# Shaping a nanobody against a Streptomyces ATP-binding protein

The target is an ATP-binding protein from Streptomyces, or possibly one domain of it: MRGVPARAAEARNFVHDLLHRTASPVDDLALVDALLVTTELVTNAQRHAGGLTGFTARIVDGYLELAVEDGSEHCPTAPAPRRPGTTGGYGWPLIQRLARTVDIALTATGKTIRVTLPL

The starting nanobody, numbered sequentially rather than by an antibody scheme, is: QVQLQESGGGLEQAGDSLRLSCAASGLTDDSYTIGWFRQAPGKEREFVAYIYIAGGTTYYTNSVKGRFTISRDNAKNTVYLQMNSLKPEDTAVYYCARAKEPSLSEKEERYAYWGQGTQVTVSS

This is the structural model for those sequences.
């Protein structure tokens, strides 16, 4: 978590607040997973895709839908293996493991990565 | 139904300050974002700033950081844009808008409810 961009912290607080306000209580593990995925999505947009331009969250049929928008038309790829002896973030594989669905849509100004997570 | 009304626009000189207001009605909770956008003559509407009402999170376009401050008055259901150190480039019609869904977005297509705008003119 060290070095997480300020926008990732803002997005995490936003998701936390949204899930806290829902009518149905959210399981602690689901909350942790939602915050991890939020952090990875936003960090990816800020680091690899030319900057975050939007972040949306909503609850649909017992799933959390997260959408990240950025200015890059390049789709995420599997990250390179981590170097021996280093620690790093969780990356794209974490998102794919935790998400029920992942969808990437190109837009006129970049792309939207949409992820759903079980609550 | 959500309704938004801007006020506070006017004619100012460069270096002056001005405060815009966005009065909101029809709101049922605080879990959304109010944004300010502006449109200069002959240009496309551009993002200025947003505030996530419940959490108080704010974000600004680079050209206004340090000069503009977005805030809210919960008692009045009003969002403000304090504009300091005005420049002629700030001349535009300023709109407030509410996001369709909970979002932290600079993109106008994420905003569904719009005011009619208030004119700000800054002379050099």
């Amino acid at each position: 978590m060290r070095g997480v961009p300020a926008r990732a912290a803002e997005a995490r607080n936003f998701v936390h607040d949204l899930l806290h306000r829902t009518a149905s209580p959210v399981d602690d593990l689901a909350l942790v997973d939602a915050l991890l995925v939020t952090t990875e999505l936003v960090t990816n947009a800020q680091r690899h895709a030319g900057g975050l331009t939007g972040f949306t969250a909503r609850i649909v049929d017992g799933y959390l839908e997260l959408a990240v928008e950025d200015g890059s038309e390049h789709c995420p790829t599997a990250p390179a293996p981590r170097r021996p002896g280093t620690t790093g973030g969780y990356g794209w594989p974490l998102i794919q493991r935790l998400a029920r669905t992942v969808d990437i849509a190109l837009t006129a100004t970049g792309k939207t990565i949409r992820v759903t997570l079980p609550l | 139904q959500v309704q938004l009304q801007e006020s506070g626009g006017g004619l100012e000189q460069a270096g002056d300050s001005l405060r815009l207001s966005c009065a909101a009605s029809g709101l049922t909770d605080d879990s959304y974002t109010i944004g300010w956008f502006r449109q200069a003559p002959g240009k496309e509407r551009e993002f200025v700033a947003y505030i996530y009402i419940a959490g108080g999170t704010t974000y600004y376009t680079n050209s206004v950081k340090g000069r503009f401050t977005i805030s809210r008055d919960n008692a009045k259901n009003t969002v403000y844009l304090q504009m300091n150190s005005l420049k002629p480039e700030d001349t535009a019609v300023y709109y407030c808008a509410r996001a369709k869904e909970p979002s932290l977005s600079e993109k106008e297509e994420r905003y569904a409810y719009w005011g009619q705008g208030t004119q700000v003119t800054v002379s050099s």

Every structure and binding outcome here is a computed prediction, and none has been measured.

## CDR3 beside the target's Glu69

The first variant swaps Lys107 to Arg in the binder's CDR3. The lysine rests against target Glu69 and hydrogen-bonds to target Thr109. Applied to the starting design, the swap is predicted to favor binding.

The arginine keeps both contacts, adds a salt bridge to Glu69, and hydrogen-bonds to the target's Thr53 and Asp70 backbone. Its broad guanidinium group probably reaches more partners than a single amine can. This variant becomes the template, the best design so far, on which further swaps are made.

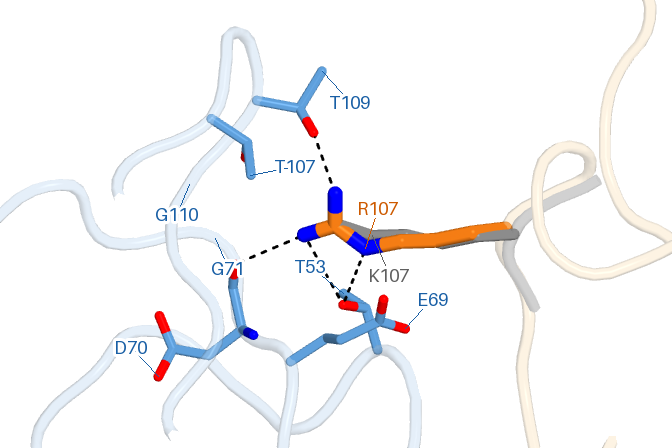
Lys107 to Arg near target Thr53, Glu69 and Thr109, with the old side chain gray, the new one orange and target residues blue. Dashes in these pictures mark polar contacts in a single prediction; the description keeps to bonds found in a majority of the models.

## CDR2 and CDR3 around the target's Phe14

The next variant combines Tyr52 to Lys in CDR2 with Leu104 to Ile in CDR3. Both original residues lie against Phe14 on a target helix. Tyr52 also hydrogen-bonds to target Asp17, and Leu104 pairs its backbone with target Phe55. Following these swaps, the target is expected to be bound far worse than by the template.

No reliable pose emerges. Poorer packing around Phe14 is plausible, but neither swap can be singled out.

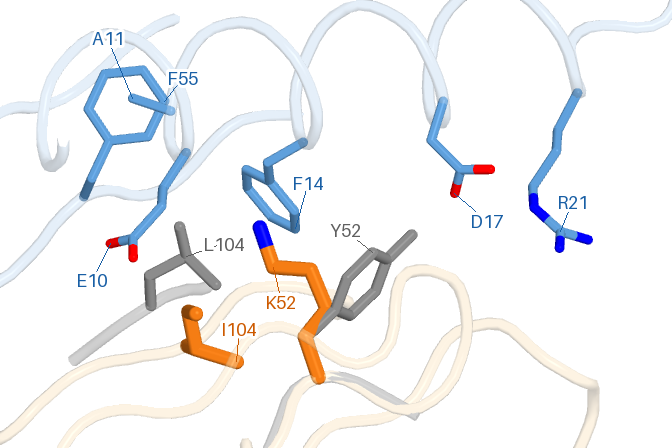
Tyr52 to Lys and Leu104 to Ile, laid onto the template's pose near target Phe14, Asp17 and Phe55.

Gly55 to Arg in CDR2 comes with Pro102 to Arg in CDR3. The glycine has no lasting contact, while the proline touches target Phe14 and shares a backbone hydrogen bond with target Ala57. The pair is predicted to be beneficial for binding.

Arg55 lies against target Asn13 and forms a salt bridge with target Asp17. Arg102 keeps the proline's contacts and adds target Leu18, although it sits near the like-charged target Arg21. The new salt bridge is an appealing explanation, but it is not tested alone. Both swaps enter the template.

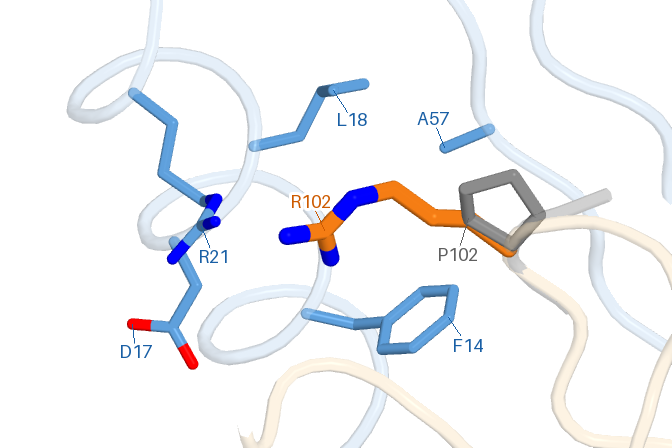
Pro102 to Arg among target Phe14, Leu18, Arg21 and Ala57.

## CDR3 along the target's strands

Ser103 to Ile is paired with Arg107 to Tyr. The serine hydrogen-bonds to target Thr56, and the arginine engages target Thr53, Glu69 and Thr109. Bearing these swaps, the binder is modelled as binding much less strongly.

The complex cannot be placed with confidence. Position 103 lies between two binder residues that pair with the target's backbone, so a branched side chain may be awkward there, though the tyrosine could also contribute.

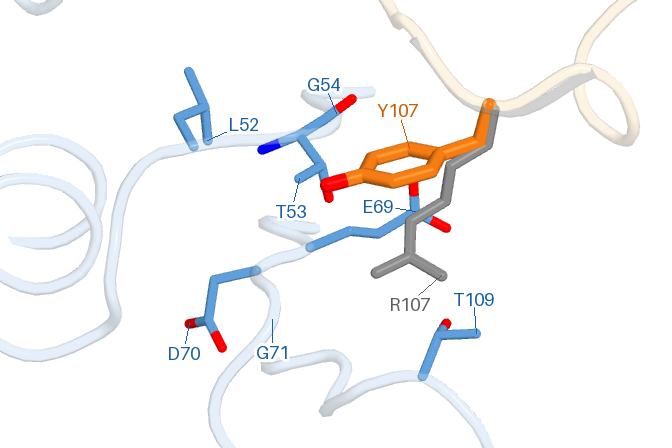
Arg107 to Tyr, laid onto the template's pose near target Thr53, Glu69 and Thr109.

Ser103 to Tyr, on its own, replaces the same small hydrogen-bonding partner of target Thr56. Set against the template, this variant is a far weaker predicted binder.

It has no dependable pose, but here the loss belongs to one position. Tyrosine also carries a hydroxyl, which suggests that the serine's size and short reach matter.

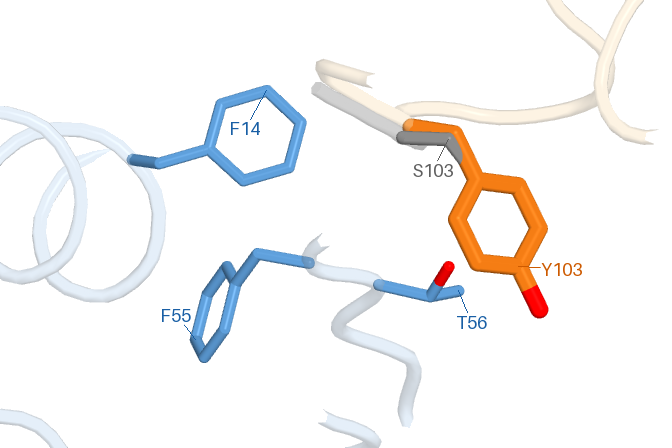
Ser103 to Tyr, overlaid on the template's pose beside target Phe14, Phe55 and Thr56.

Ser31 to Arg in CDR1 accompanies Arg107 to Ile. Ser31 only grazes target Arg21, while Arg107 has its polar links to target Thr53, Glu69 and Thr109. Compared with the template, the variant's computed binding is far inferior.

Its placement is uncertain. A positive charge near target Arg21 may be repelled, or isoleucine's branching close to the backbone may fit position 107 poorly.

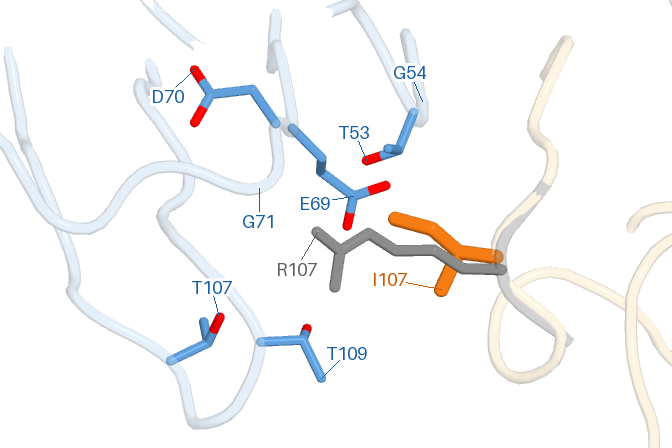
Arg107 to Ile, overlaid on the template's pose near target Thr53, Glu69 and Thr109.

Glu101 to Thr and Ser103 to Gly alter two neighbors of target Thr56, with Glu101 also forming a salt bridge to target Arg58. Applied to the template, these swaps are predicted to strongly disfavor binding.

No trustworthy contacts can be read. Threonine cannot supply the charge, and glycine may loosen the backbone-paired stretch of CDR3, so either could be responsible.

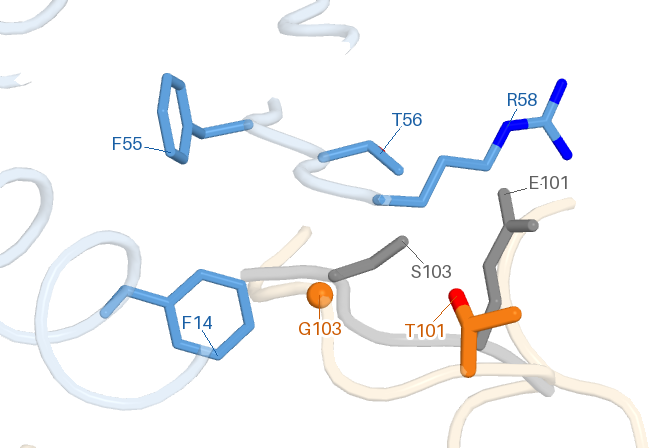
Glu101 to Thr and Ser103 to Gly, laid onto the template's pose beside target Thr56 and Arg58.

Ser31 to Gly is combined with Arg110 to Tyr in CDR3. The serine brushes target Arg21, and the arginine forms a salt bridge with target Glu69. Following these swaps, the target is expected to be bound far better than by the template.

Tyr110 settles against target Gly54 and hydrogen-bonds to Glu69, while Gly31 only skims target Phe14 and Arg21. Elsewhere, binder Ser103 trades its hydrogen bond to target Thr56 for packing. A glycine in a strand leaves an open surface that an aromatic ring can cover, which may explain the gain, although the swaps are not separated. Both are carried forward.

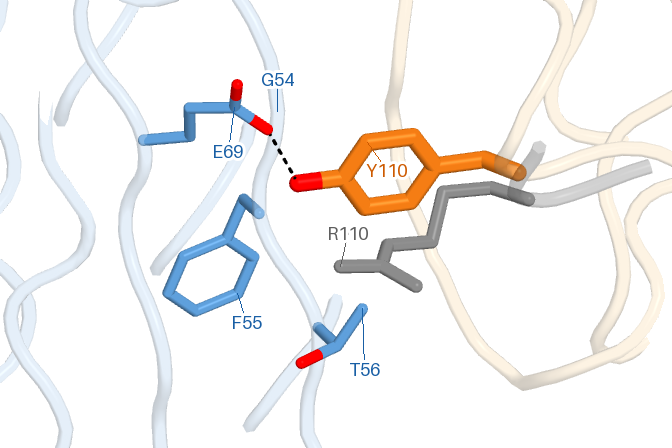
Arg110 to Tyr beside target Gly54, Thr56 and Glu69.

Ala99 to Asp and Arg107 to Leu both fall in CDR3. Ala99 has no regular partner, while Arg107 touches target Thr53 and bonds to target Glu69 and Thr109. Together the swaps are predicted to benefit binding.

Asp99 makes no steady contact either. Leu107 gives up the salt bridge and hydrogen bond and simply nestles against Thr53 and Glu69. The contacts do not readily explain the gain, but they show that this design can do without a positive charge at 107. Both swaps join the template.

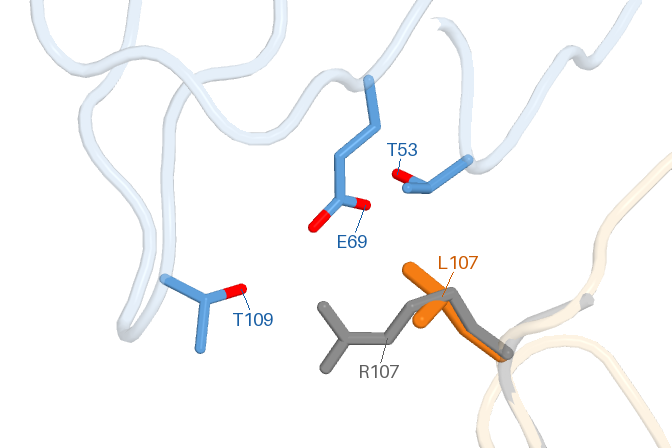
Arg107 to Leu near target Thr53, Glu69 and Thr109.

## Contacts at the target's Asp17 and Thr53

Arg55 to Gly is made together with Leu107 to Asn. The arginine bonds to target Asn13 and Asp17, and the leucine lies against target Thr53 and Glu69. With these swaps, the binder is modelled as holding the target much less strongly.

Gly55 has no steady contact, and Asn107 hardly reaches the leucine's partners. Binder Tyr50 and Leu104 also lose contacts with target Glu10. The grip seems to loosen on both helix and strands, with each swap's share unknown.

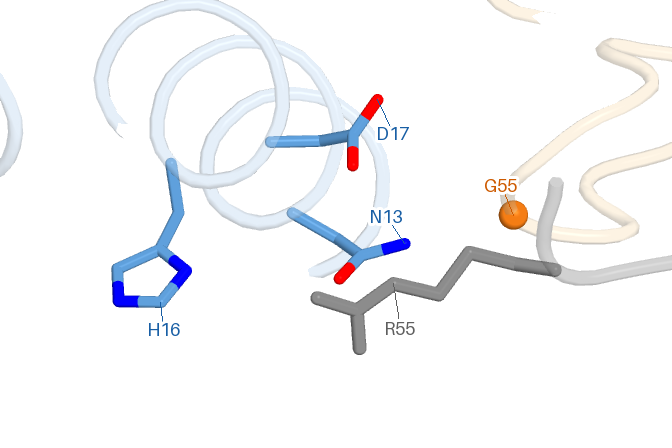
Arg55 to Gly beside target Asn13, His16 and Asp17.

Glu106 to Leu changes a CDR3 residue that leans on target Thr53 and pairs with its backbone. Set against the template, this variant is a weaker predicted binder.

Leucine keeps both contacts, so they do not account for the loss. Glu106 forms a salt bridge with target Arg7 in the starting design, and its charge may still help at longer range.

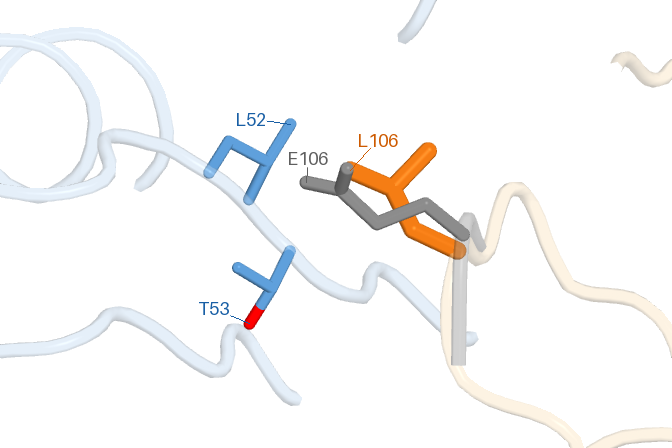
Glu106 to Leu next to target Leu52 and Thr53.

## The helix face and the neighboring strand

Tyr52 to Thr comes with Leu104 to Asp. The tyrosine contacts target Phe14 and Asp17, and the leucine sits among target Glu10, Phe14 and Phe55. After these swaps, the target is expected to be bound far worse than by the template.

No convincing pose is found. Threonine lacks the ring's reach, and aspartate would put a charge against aromatic rings and near the acidic Glu10, both of which are likely to be costly.

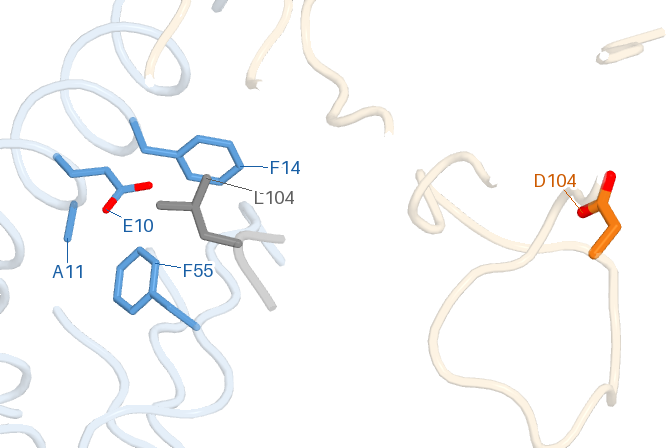
Leu104 to Asp, laid onto the template's pose among target Glu10, Phe14 and Phe55.

Asp29 to Ala in CDR1 is paired with Tyr59 to Asp in CDR2. Asp29 just grazes target Arg21, while Tyr59 lies along target Arg7. The pair is predicted to be highly detrimental to binding.

Asp59 forms salt bridges with target Arg2 and Arg7, Ala29 has no lasting contact, and binder Tyr52 loses its packing against target Asp17. New salt bridges do not guarantee a gain, perhaps because charged groups must shed water to form them and here they replace a ring's broad contact.

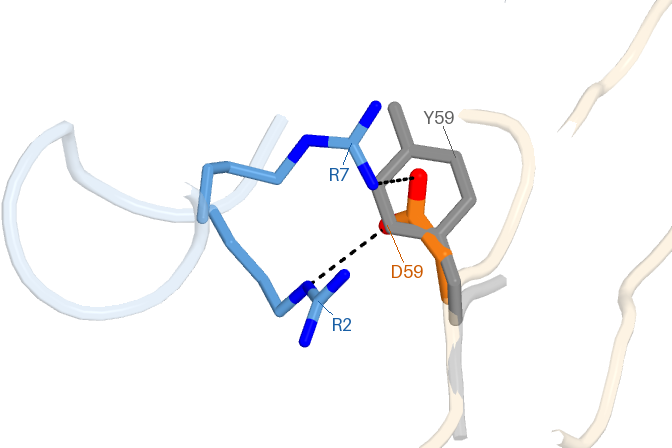
Tyr59 to Asp with target Arg2 and Arg7.

Tyr59 to Phe and Leu104 to Lys change the ring on target Arg7 and the side chain among target Glu10, Phe14 and Phe55. Bearing both, the binder is computed to bind much less strongly.

The pose is unresolved. Phenylalanine keeps the ring, so burying lysine's charge is the more obvious suspect, though the missing hydroxyl could matter too.

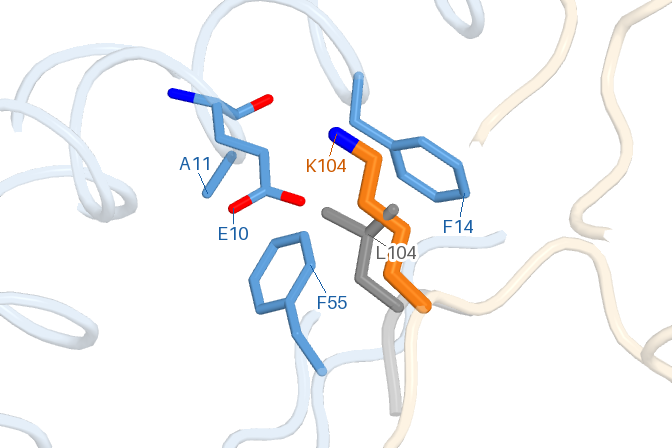
Leu104 to Lys, overlaid on the template's pose among target Glu10, Phe14 and Phe55.

Glu101 to Tyr accompanies Leu104 to Trp. The glutamate pairs with target Arg58, and the leucine occupies the spot between target Phe14 and Phe55. Against the template, the variant's predicted binding is far inferior.

Tyr101 rests on target Thr56 and Arg58 without a salt bridge. Trp104 keeps the leucine's contacts and extends to target Arg7, Ala11 and Leu52, but binder Tyr50 loses its hydrogen bond to target Glu10, and binder Glu106 its packing against target Thr53. The large ring may wedge these neighbors away, and the lost charge at 101 may add to the cost.

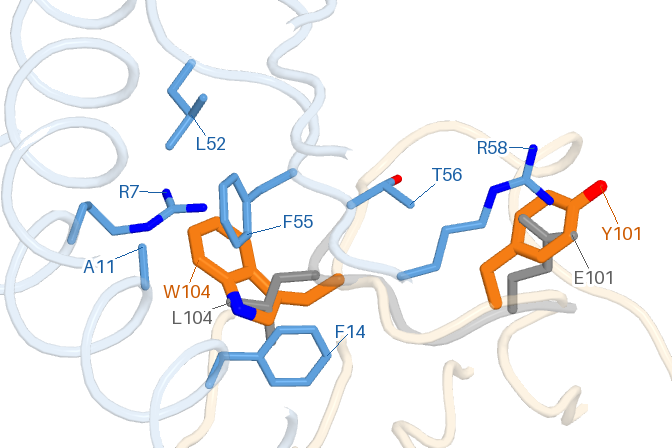
Leu104 to Trp and Glu101 to Tyr with target Ala11, Phe14, Phe55 and Arg58.

## The CDR3 stretch over the target's Thr53

Tyr52 to Ala is combined with Ser105 to Tyr. Tyr52 engages target Phe14 and Asp17, while Ser105 hydrogen-bonds to the backbone of target Thr53. Applied to the template, the swaps are predicted to heavily disfavor binding.

Without a reliable pose, the cause is conjecture: alanine may leave a gap at the helix, while tyrosine may crowd the strand.

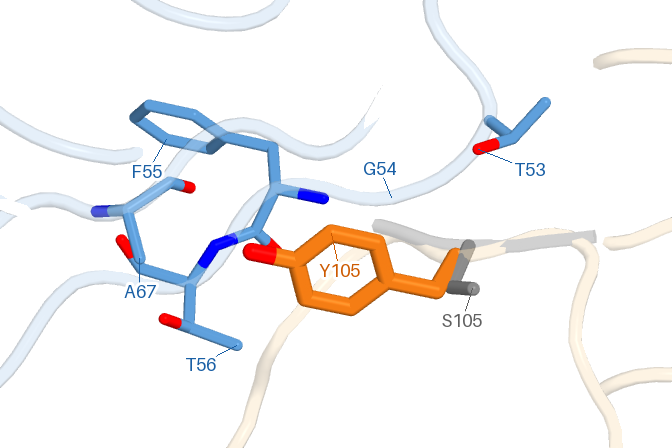
Ser105 to Tyr, laid onto the template's pose near target Thr53, Gly54 and Phe55.

Tyr59 to Phe is next paired with Ser105 to Arg, changing the partners of target Arg7 and the target Thr53 backbone, respectively. Following these swaps, the target is expected to be bound far worse than by the template.

The binder's position is again uncertain. Arginine may be too long to replace the serine's close hydrogen bond, but Phe59 is never tested alone and cannot be assumed harmless.

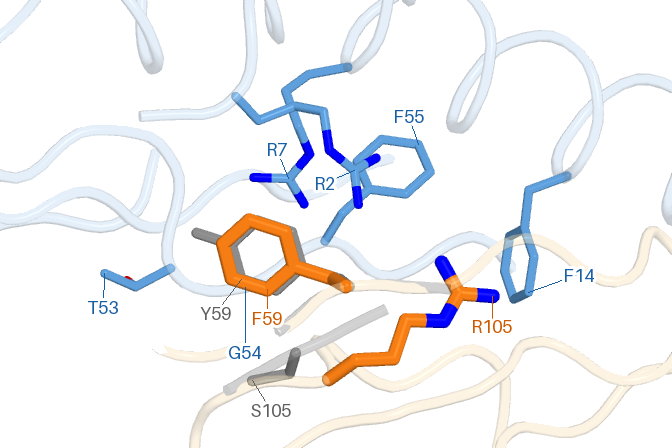
Tyr59 to Phe and Ser105 to Arg, overlaid on the template's pose near target Arg7, Thr53 and Gly54.

Leu104 to Thr comes with Leu107 to Ile. The first leucine touches target Glu10, Phe14 and Phe55, and the second touches target Thr53 and Glu69. The combination is predicted to be very detrimental to binding.

No settled pose results. Both replacements branch at the beta carbon and may fail to reproduce leucine's reach, and threonine also brings polarity to a largely nonpolar site.

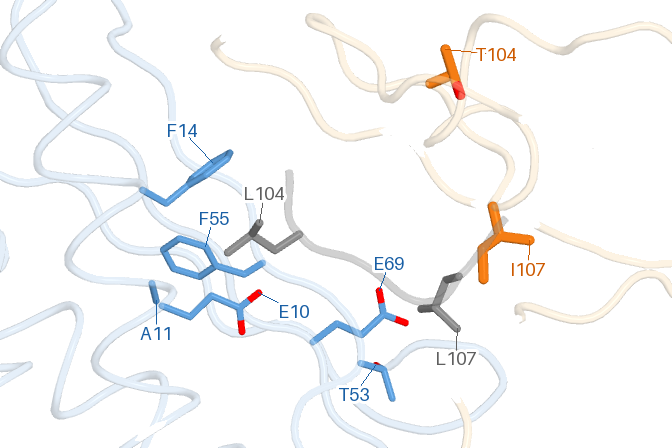
Leu104 to Thr and Leu107 to Ile, laid onto the template's pose near target Phe14, Thr53, Phe55 and Glu69.

## The whole interface

The best design overall carries Ser31 to Gly, Gly55 to Arg, Ala99 to Asp, Pro102 to Arg, Lys107 to Leu and Arg110 to Tyr. Its interface is confidently modelled, and it is predicted to bind far better than the starting nanobody.

Its sequence is: QVQLQESGGGLEQAGDSLRLSCAASGLTDDGYTIGWFRQAPGKEREFVAYIYIARGTTYYTNSVKGRFTISRDNAKNTVYLQMNSLKPEDTAVYYCARDKERSLSELEEYYAYWGQGTQVTVSS

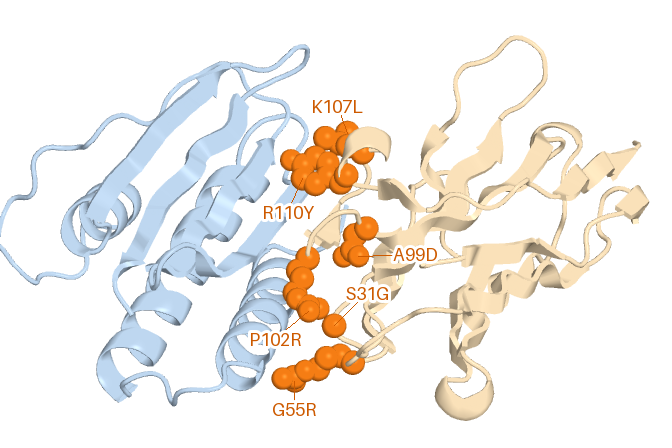
The whole final complex, with the target pale blue, the binder pale orange and side chains that differ from the start as orange spheres.

The predictions favor a CDR3 that runs along the target's strand, with the backbone of binder positions 102, 104 and 106 bonded to target Ala57, Phe55 and Thr53. Within that loop they favor leucine at 104 against target Phe14, small serines at 103 and 105, and glutamates at 101 and 106. Near target Gly54 and Glu69, the preferred design packs with binder Leu107 and Tyr110 in place of positive charges.

On the helix, the favored binder sets Tyr52 against target Phe14 and Asp17, Arg55 against target Asn13 and Asp17, and Tyr50 and Tyr59 around target Arg7.

The predictions argue against bulk at binder positions 103 and 105, charged, beta-branched or oversized residues at 104, isoleucine at 107, and giving up Tyr52, Tyr59 or Glu106. Of these cautions, only tyrosine at 103 and leucine at 106 rest on single swaps. The others come from paired changes and are less certain.